# Editing a helical minibinder against a HypC-family chaperone

The target, a HypC/HybG/HupF family hydrogenase formation chaperone, posed a mixed chemical problem. Its helices displayed hydrophobic side chains among acidic ones, and its tail was rich in proline. The 81-residue minibinder had to cover the nonpolar surface while accommodating the charges beside it.

Target sequence: MCMGTPMTVVESDEMVAQCRRGAEMRRISMALVGAQPPGACVLVHLDTAVRVLEADEARMIDEALEGLAAAMRGEPFEHRFADLQGAIPTLPEPPR

Starting binder: PSFFDSTEDAKKRVEGLKKYAKQWKRYVLEALNEAIAAGDDDDDDDDDDDDDDDIIAAVSTALKKLEIMEEVVETALEALA

Backbone model:
């Protein structure tokens, strides 16, 4: 999970896949996870798929990476937690 | 857009994100504790398993999201060090 980037498999055999992330297309080693169907999500580290991700988990990692990038640019990030507040009973005071 | 983007400024902002995620994790754990307490004390209806499951599912999803954020942030801080 840590130390990697989610990518989507476009085409794969047992050893190599073409994977996409946004506009980026890369050839990824599948030696650790084997062939994956088109649309599968994998966690990529050093041009190697280190594990298969469920779509929900891949989305959470992508959202975390976007929040990180926004923070690094100096953009606000508190709104990225707003869905948690609406779904869970909260304390009267927001986090500081 | 601004071009002030020193590594030290980026680190401080990422540490702010880390702190905010930790505060949310505390709130989420408090919400879990409240759901457990409500099931023990205020439960006078046998349909409350569904209510507890909804809250526990929401807490579990929130904790997973927050732990992923913390891990992404910690990795970034190590890379910026």
């Amino acid at each position: 999970m840590c130390m990697g980037t989610p990518m989507t498999v476009v085409e794969s055999d047992e050893m190599v896949a073409q994977c996409r992330r946004g506009a980026e297309m890369r050839r990824i080693s599948m030696a650790l996870v084997g062939a994956q169907p088109p649309g599968a999500c994998v966690l990529v580290h050093l041009d190697t798929a280190v594990r298969v991700l469920e779509a929900d988990e891949a989305r959470m990692i992508d959202e975390a990476l976007e929040g990180l990038a926004a923070a690094m640019r100096g953009e606000p990030f508190e709104h990225r937690f707003a869905d948690l507040q609406g779904a869970i009973p909260t304390l009267p005071e927001p986090p500081r | 857009p601004s071009f002030f983007d020193s590594t030290e400024d980026a680190k401080k902002r990422v540490e702010g994100l880390k702190k905010y995620a930790k505060q949310w994790k505390r709130y989420v754990l408090e919400a879990l504790n409240e759901a457990i307490a409500a099931g023990d004390d205020d439960d006078d209806d046998d349909d409350d398993d569904d209510d507890d499951d909804d809250i526990i599912a929401a807490v579990s999803t929130a904790l997973k999201k927050l732990e992923i954020m913390e891990e992404v942030v910690e990795t970034a801080l190590e890379a910026l060090a």

All structures and outcomes here were computed, and none was measured in an experiment. Each candidate was made from the template, the best design up to that point, and compared with it.

## Y27M/A76I

Per the run, Y27M/A76I appeared to compromise predicted binding severely. In the template, Y27 on binder helix 1 lay against target L91, E93, P94 and P95, while A76 on helix 2 touched target L68. The candidate could not be placed reliably, so its contacts were unknown. Losing a ring or crowding a small site could each have hurt, and both edits were dropped.

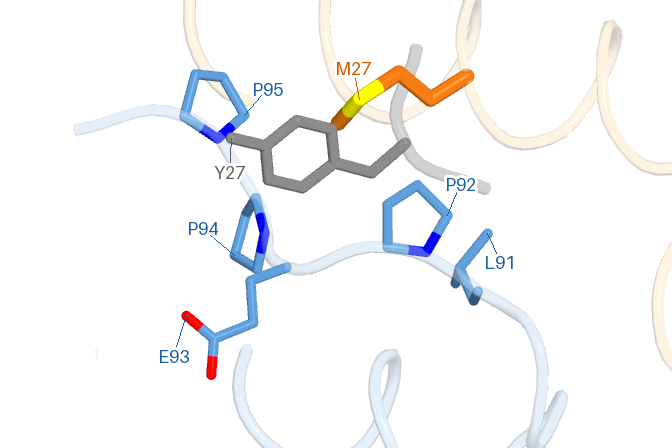
Y27M beside target L91 through P95, with the old side chain gray, the new one orange and target residues blue. These views use one predicted model apiece and draw its polar contacts as dashes; some don't hold up in repeat predictions, and the text doesn't count them.

## Y20F/W24L

Y20F/W24L appeared to impair modelled binding greatly and was discarded. On helix 1, F20 kept tyrosine's contacts with target F77, E78 and F81 but lost P95. Binder L24 still reached target F81 and Q85, but no longer L84 or P95. Leucine was plausibly too small to span the target's helix and tail as tryptophan had.

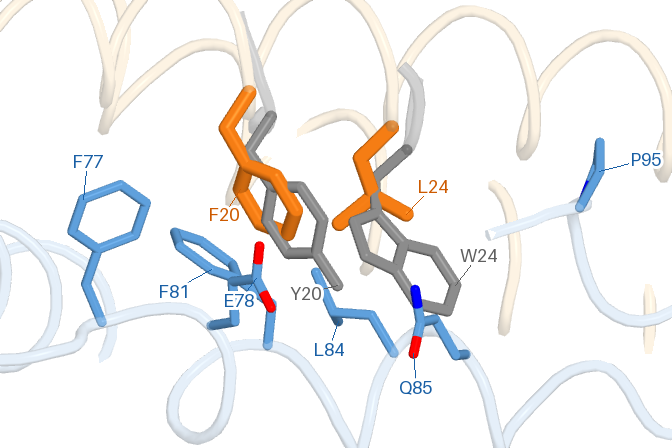
Y20F and W24L with target F77, E78, F81, L84, Q85 and P95.

## A21E/Y27F

Summary for A21E/Y27F: a large predicted setback, leaving the template unchanged. On helix 1, A21 had rested against target F81 and Y27 against the tail. No trustworthy complex emerged for the candidate. Burying a carboxylate beside phenylalanine may have been costly, though the missing tyrosine hydroxyl could also have mattered.

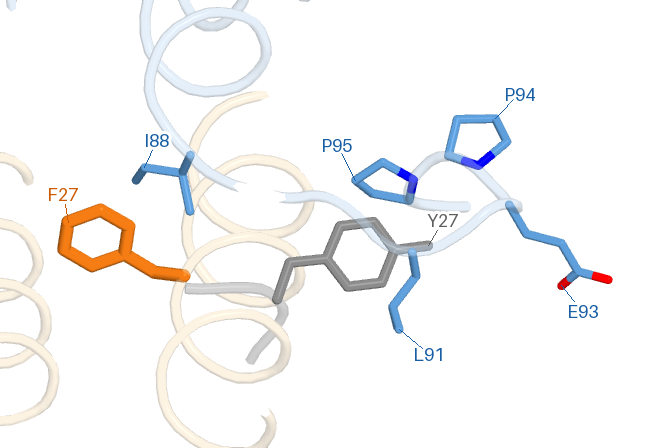
Y27F, overlaid on the earlier design's pose, near target I88, L91 and E93 through P95.

## L17F/L66M

In the run, L17F/L66M appeared to weaken computed binding sharply and was rejected. F17 on helix 1 retained target A71, F77 and F81 and added G67. M66 on helix 2 met target F81 and L84, just as leucine had. These contacts did not explain the decline.

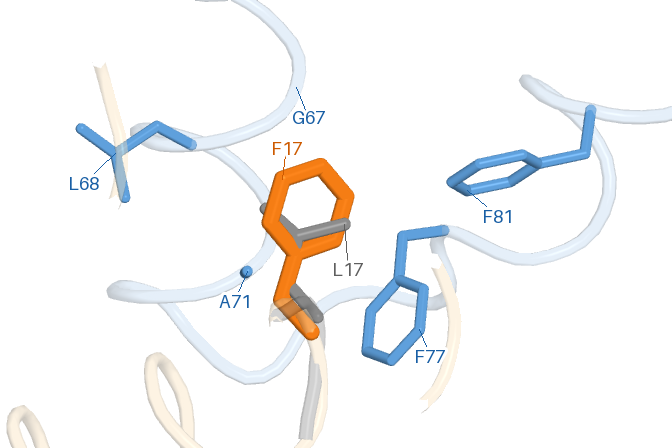
L17F among target G67, L68, A71, F77 and F81.

## R13Y/Y20F

R13Y/Y20F appeared to impair predicted binding badly, so neither helix 1 edit was kept. Binder R13 had touched target A71 and G74 and hydrogen-bonded to the M72 backbone, while binder Y20 had covered the patch around target F77. The candidate's placement was too uncertain to interpret, but a rigid tyrosine might not reproduce arginine's reach to that backbone.

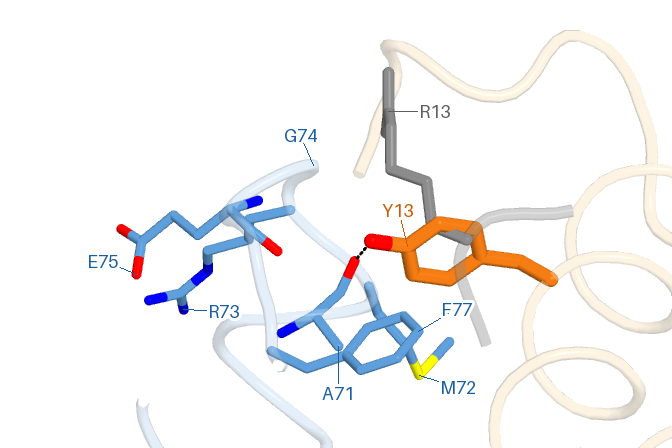
R13Y near target A71 through E75 and F77.

## V28W/D50A

Summary for V28W/D50A: a predicted improvement. On helix 1, V28 had reached only target I88, whereas W28 spread across L84, A87 and I88. Binder Y20 also gained target R96. Position 50 on helix 2 made no lasting target contact as either residue. Broader nonpolar burial by the indole was the likelier explanation, although the edits were not tried separately. Both entered the template.

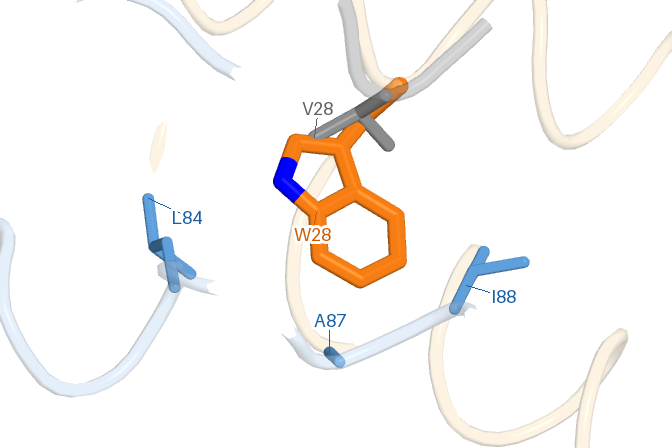
V28W with target L84, A87 and I88.

## R13K/A31S

Per the run, R13K/A31S appeared to compromise modelled binding heavily and was set aside. On helix 1, K13 touched target M72 and G74 but lacked arginine's backbone hydrogen bond. Binder S31 kept target L91 and lost I88, and binder L17 and A21 both parted from target F81. The missing bond and the more polar serine may each have loosened the helix's fit.

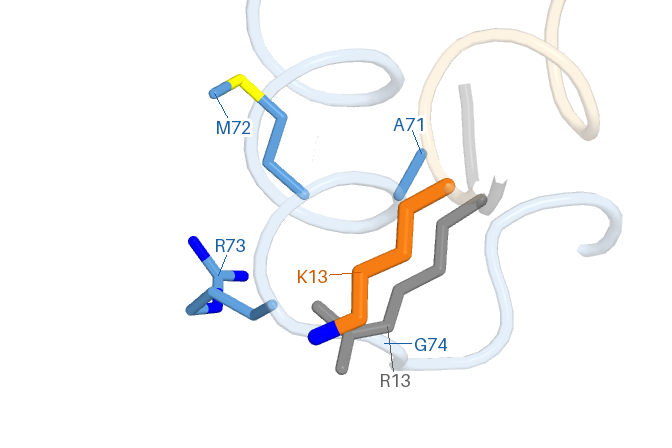
R13K beside target A71, M72, R73 and G74.

## A10G/T75V

A10G/T75V appeared to impair expected binding greatly, and the template stood. G10 on helix 1 gave up alanine's faint contact with target M72, while V75 on helix 2 sat more firmly on target M1 and M3 than threonine had. Binder L17 and A21 again lost target F81. Glycine's flexibility may have unsettled helix 1.

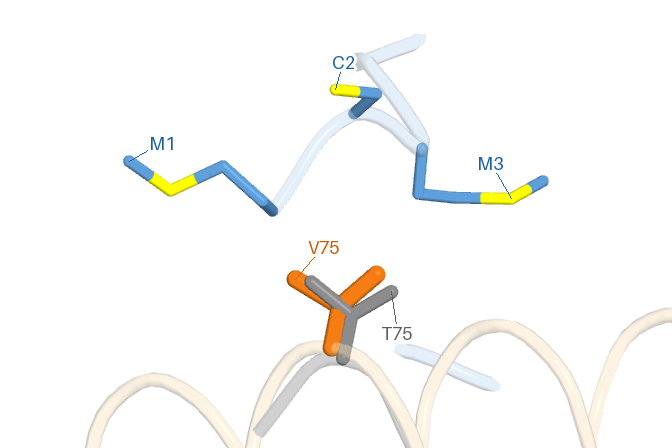
T75V with target M1, C2 and M3.

## Y27W/V72L

Summary for Y27W/V72L: a predicted setback, not carried forward. W27 on helix 1 kept tyrosine's partners, added target P92 and hydrogen-bonded to the P92 and E93 backbone. L72 on helix 2 held target M3, A64 and L65 but lost valine's contact with L68. Poorer packing there possibly outweighed the gains along the tail.

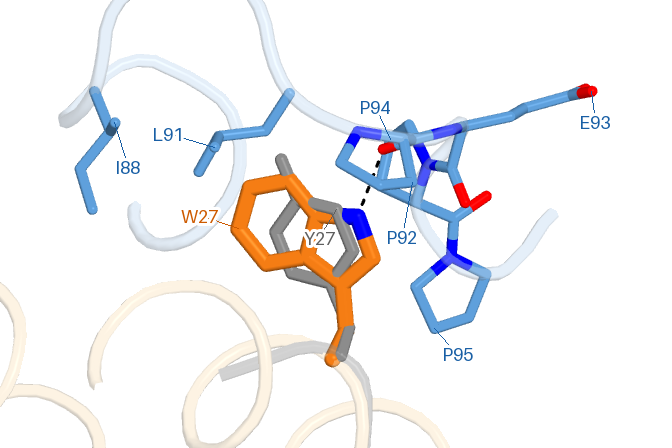
Y27W against target I88 and L91 through P95.

## M69W/E71R

According to the run, M69W/E71R appeared to boost predicted binding, and both helix 2 edits joined the template. Binder M69 had touched only target A64, whereas W69 also reached G67, R80 and F81. Binder R71 traded glutamate's contact with target M3 for a potentially repulsive spot near R51. Elsewhere, binder K64 gained a salt bridge to target D56, and binder V14 reached target M72. The indole plausibly filled spare room, but the gain belonged to the pair.

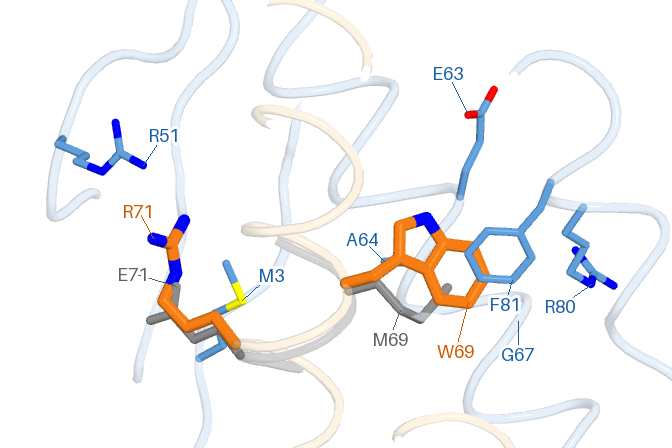
M69W and E71R with target M3, R51, A64, G67, R80 and F81.

## L17Y/D51Q

L17Y/D51Q appeared to impair computed binding severely and was dropped. Y17 on helix 1 kept leucine's partners, added target G67 and L68, and hydrogen-bonded to the A64 backbone. However, binder W69 lost target G67, and binder K65 lost its hydrogen bond to the target's R80 backbone. Position 51 on helix 2 had no stable target contact before or after. As with L17F, a ring may have been too bulky here.

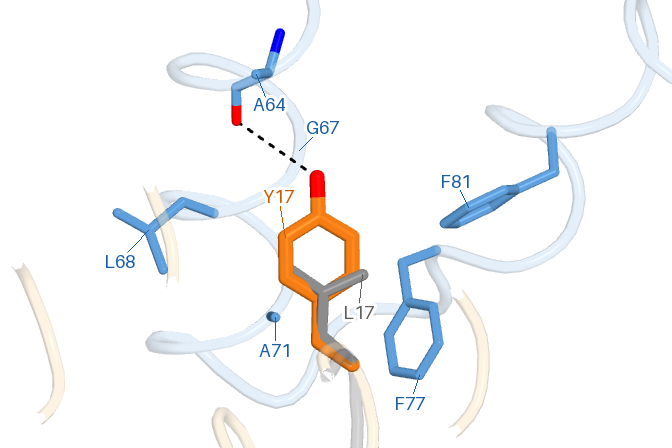
L17Y among target A64, G67, L68, A71, F77 and F81.

## E34V/L80V

Summary for E34V/L80V: a roughly neutral change in the prediction, so the template stayed. E34 on helix 1 had leaned on target L91, whereas V34 only grazed T90 and L91. V80 on helix 2 lost leucine's light contact with target M72. These peripheral contacts seemed to matter little.

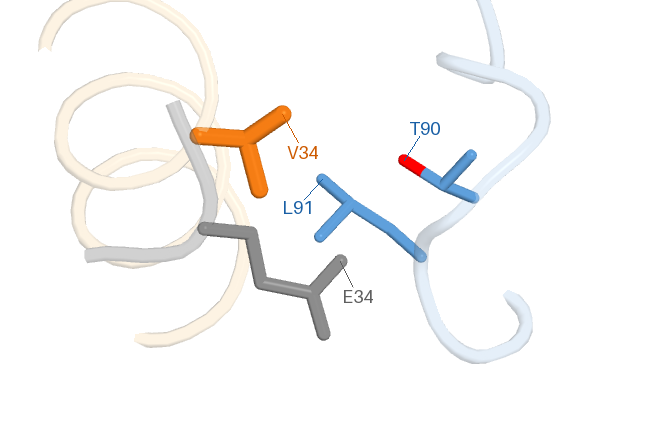
E34V beside target T90 and L91.

## Y20F/T75D

Per the run, Y20F/T75D appeared about neutral for predicted binding and was not adopted. F20 on helix 1 preserved all of tyrosine's contacts. D75 on helix 2 kept target C2 and added packing and a backbone hydrogen bond with M3, while binder K64 lost its bridge to target D56. The hydroxyl at binder position 20 seemed dispensable, suggesting that W24L and R13Y drove the earlier losses, although the template had since changed.

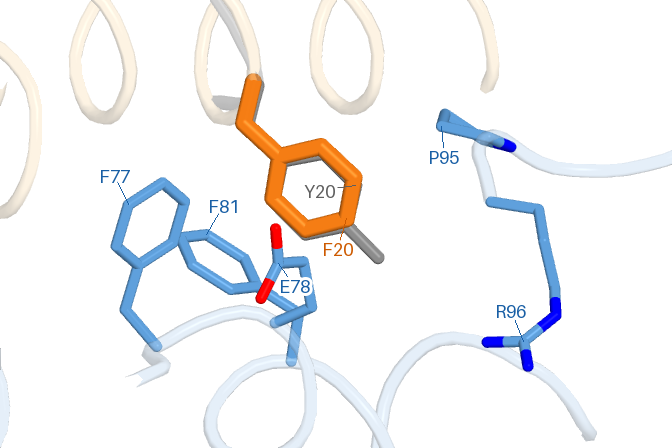
Y20F with target F77, E78, F81, P95 and R96.

## Y27K/W69M

Y27K/W69M appeared to impair modelled binding drastically and was rejected. K27 on helix 1 lost tyrosine's hold on the tail and merely brushed target I88, while binder Y20 and Q23 lost target P95. On helix 2, M69 retained only target F81 from tryptophan's patch. Flexible chains apparently could not replace the broad aromatic faces.

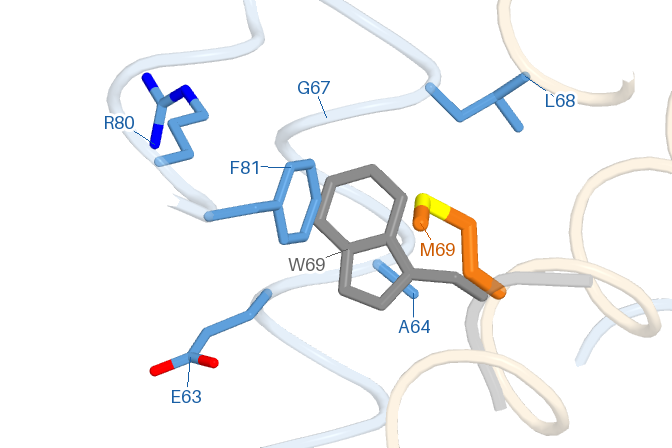
W69M near target A64, G67, R80 and F81.

## A21W/W69R

Summary for A21W/W69R: a predicted setback, and neither edit was kept. W21 on helix 1 added target A64 to alanine's F81 contact, but binder W24 lost target F81. R69 on helix 2 formed salt bridges with target E63 and D83 and touched A64 and L84, giving up G67, R80 and F81. The new charge pairs seemingly did not repay the disturbed aromatic packing.

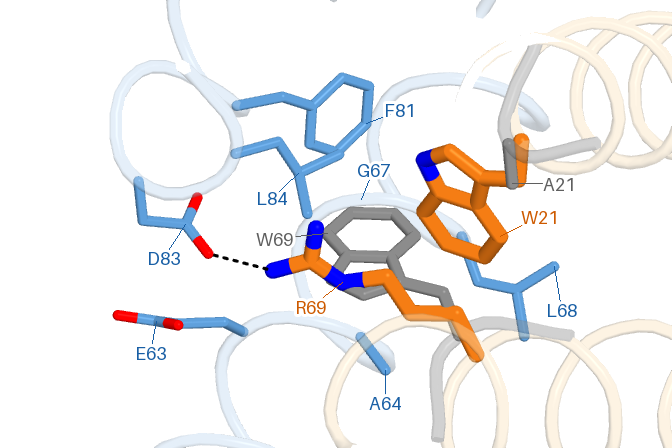
W69R and A21W with target E63, A64, F81, D83 and L84.

## Q23R/I68L

In the run, Q23R/I68L appeared to compromise predicted binding and was discarded. R23 on helix 1 touched target P95 as glutamine had. L68 on binder helix 2 kept isoleucine's contacts with target M60 and I61 and added A64. Binder E34 lost target L91, but weakening that contact had earlier seemed harmless, so the cause remained unclear.

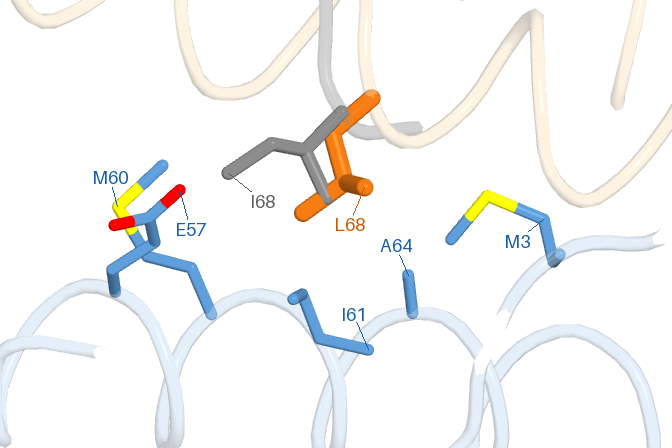
I68L beside target E57, M60, I61 and A64.

## The final design: V28W/D50A/M69W/E71R

The best design carried these four edits. It was predicted to bind better than the start, and its interface was modelled with confidence.

Final binder: PSFFDSTEDAKKRVEGLKKYAKQWKRYWLEALNEAIAAGDDDDDDDDDDADDDDIIAAVSTALKKLEIWERVVETALEALA

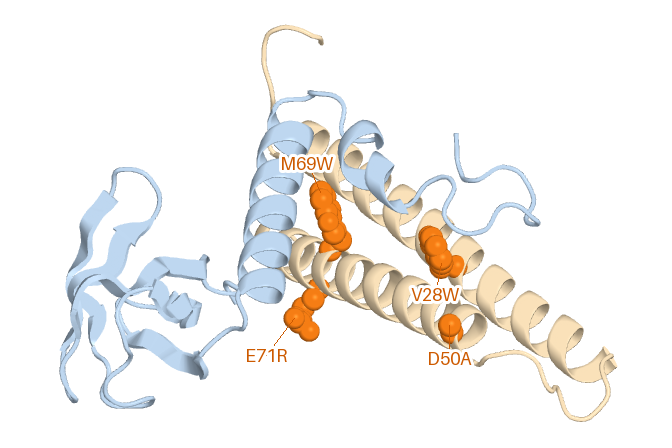
The final complex, with the target pale blue, the binder pale orange and side chains that differ from the start as orange spheres.

## What this target wants from a binder

Because edits came in pairs, preferences at single positions were inferences. The predictions favored broad aromatic faces: binder W28 over target L84, A87 and I88, binder W69 between target A64 and F81, and binder W24 and Y27 against the proline-rich tail. Binder position 20 seemed to accept tyrosine or phenylalanine.

Around those rings, they favored keeping the binder's compact nonpolar residues, including L17, A21, I68 and V72. Polar support came from binder R13, bonded to the target's M72 backbone, and binder K64 and K65, paired with target D56 and D83.

On the binder, the predictions argued against rings at 17, bulk or charge at 21, glycine at 10, and replacing R13, W24, Y27 or W69. Extra hydrogen bonds or salt bridges did not improve predicted binding when existing nonpolar packing was lost along the way.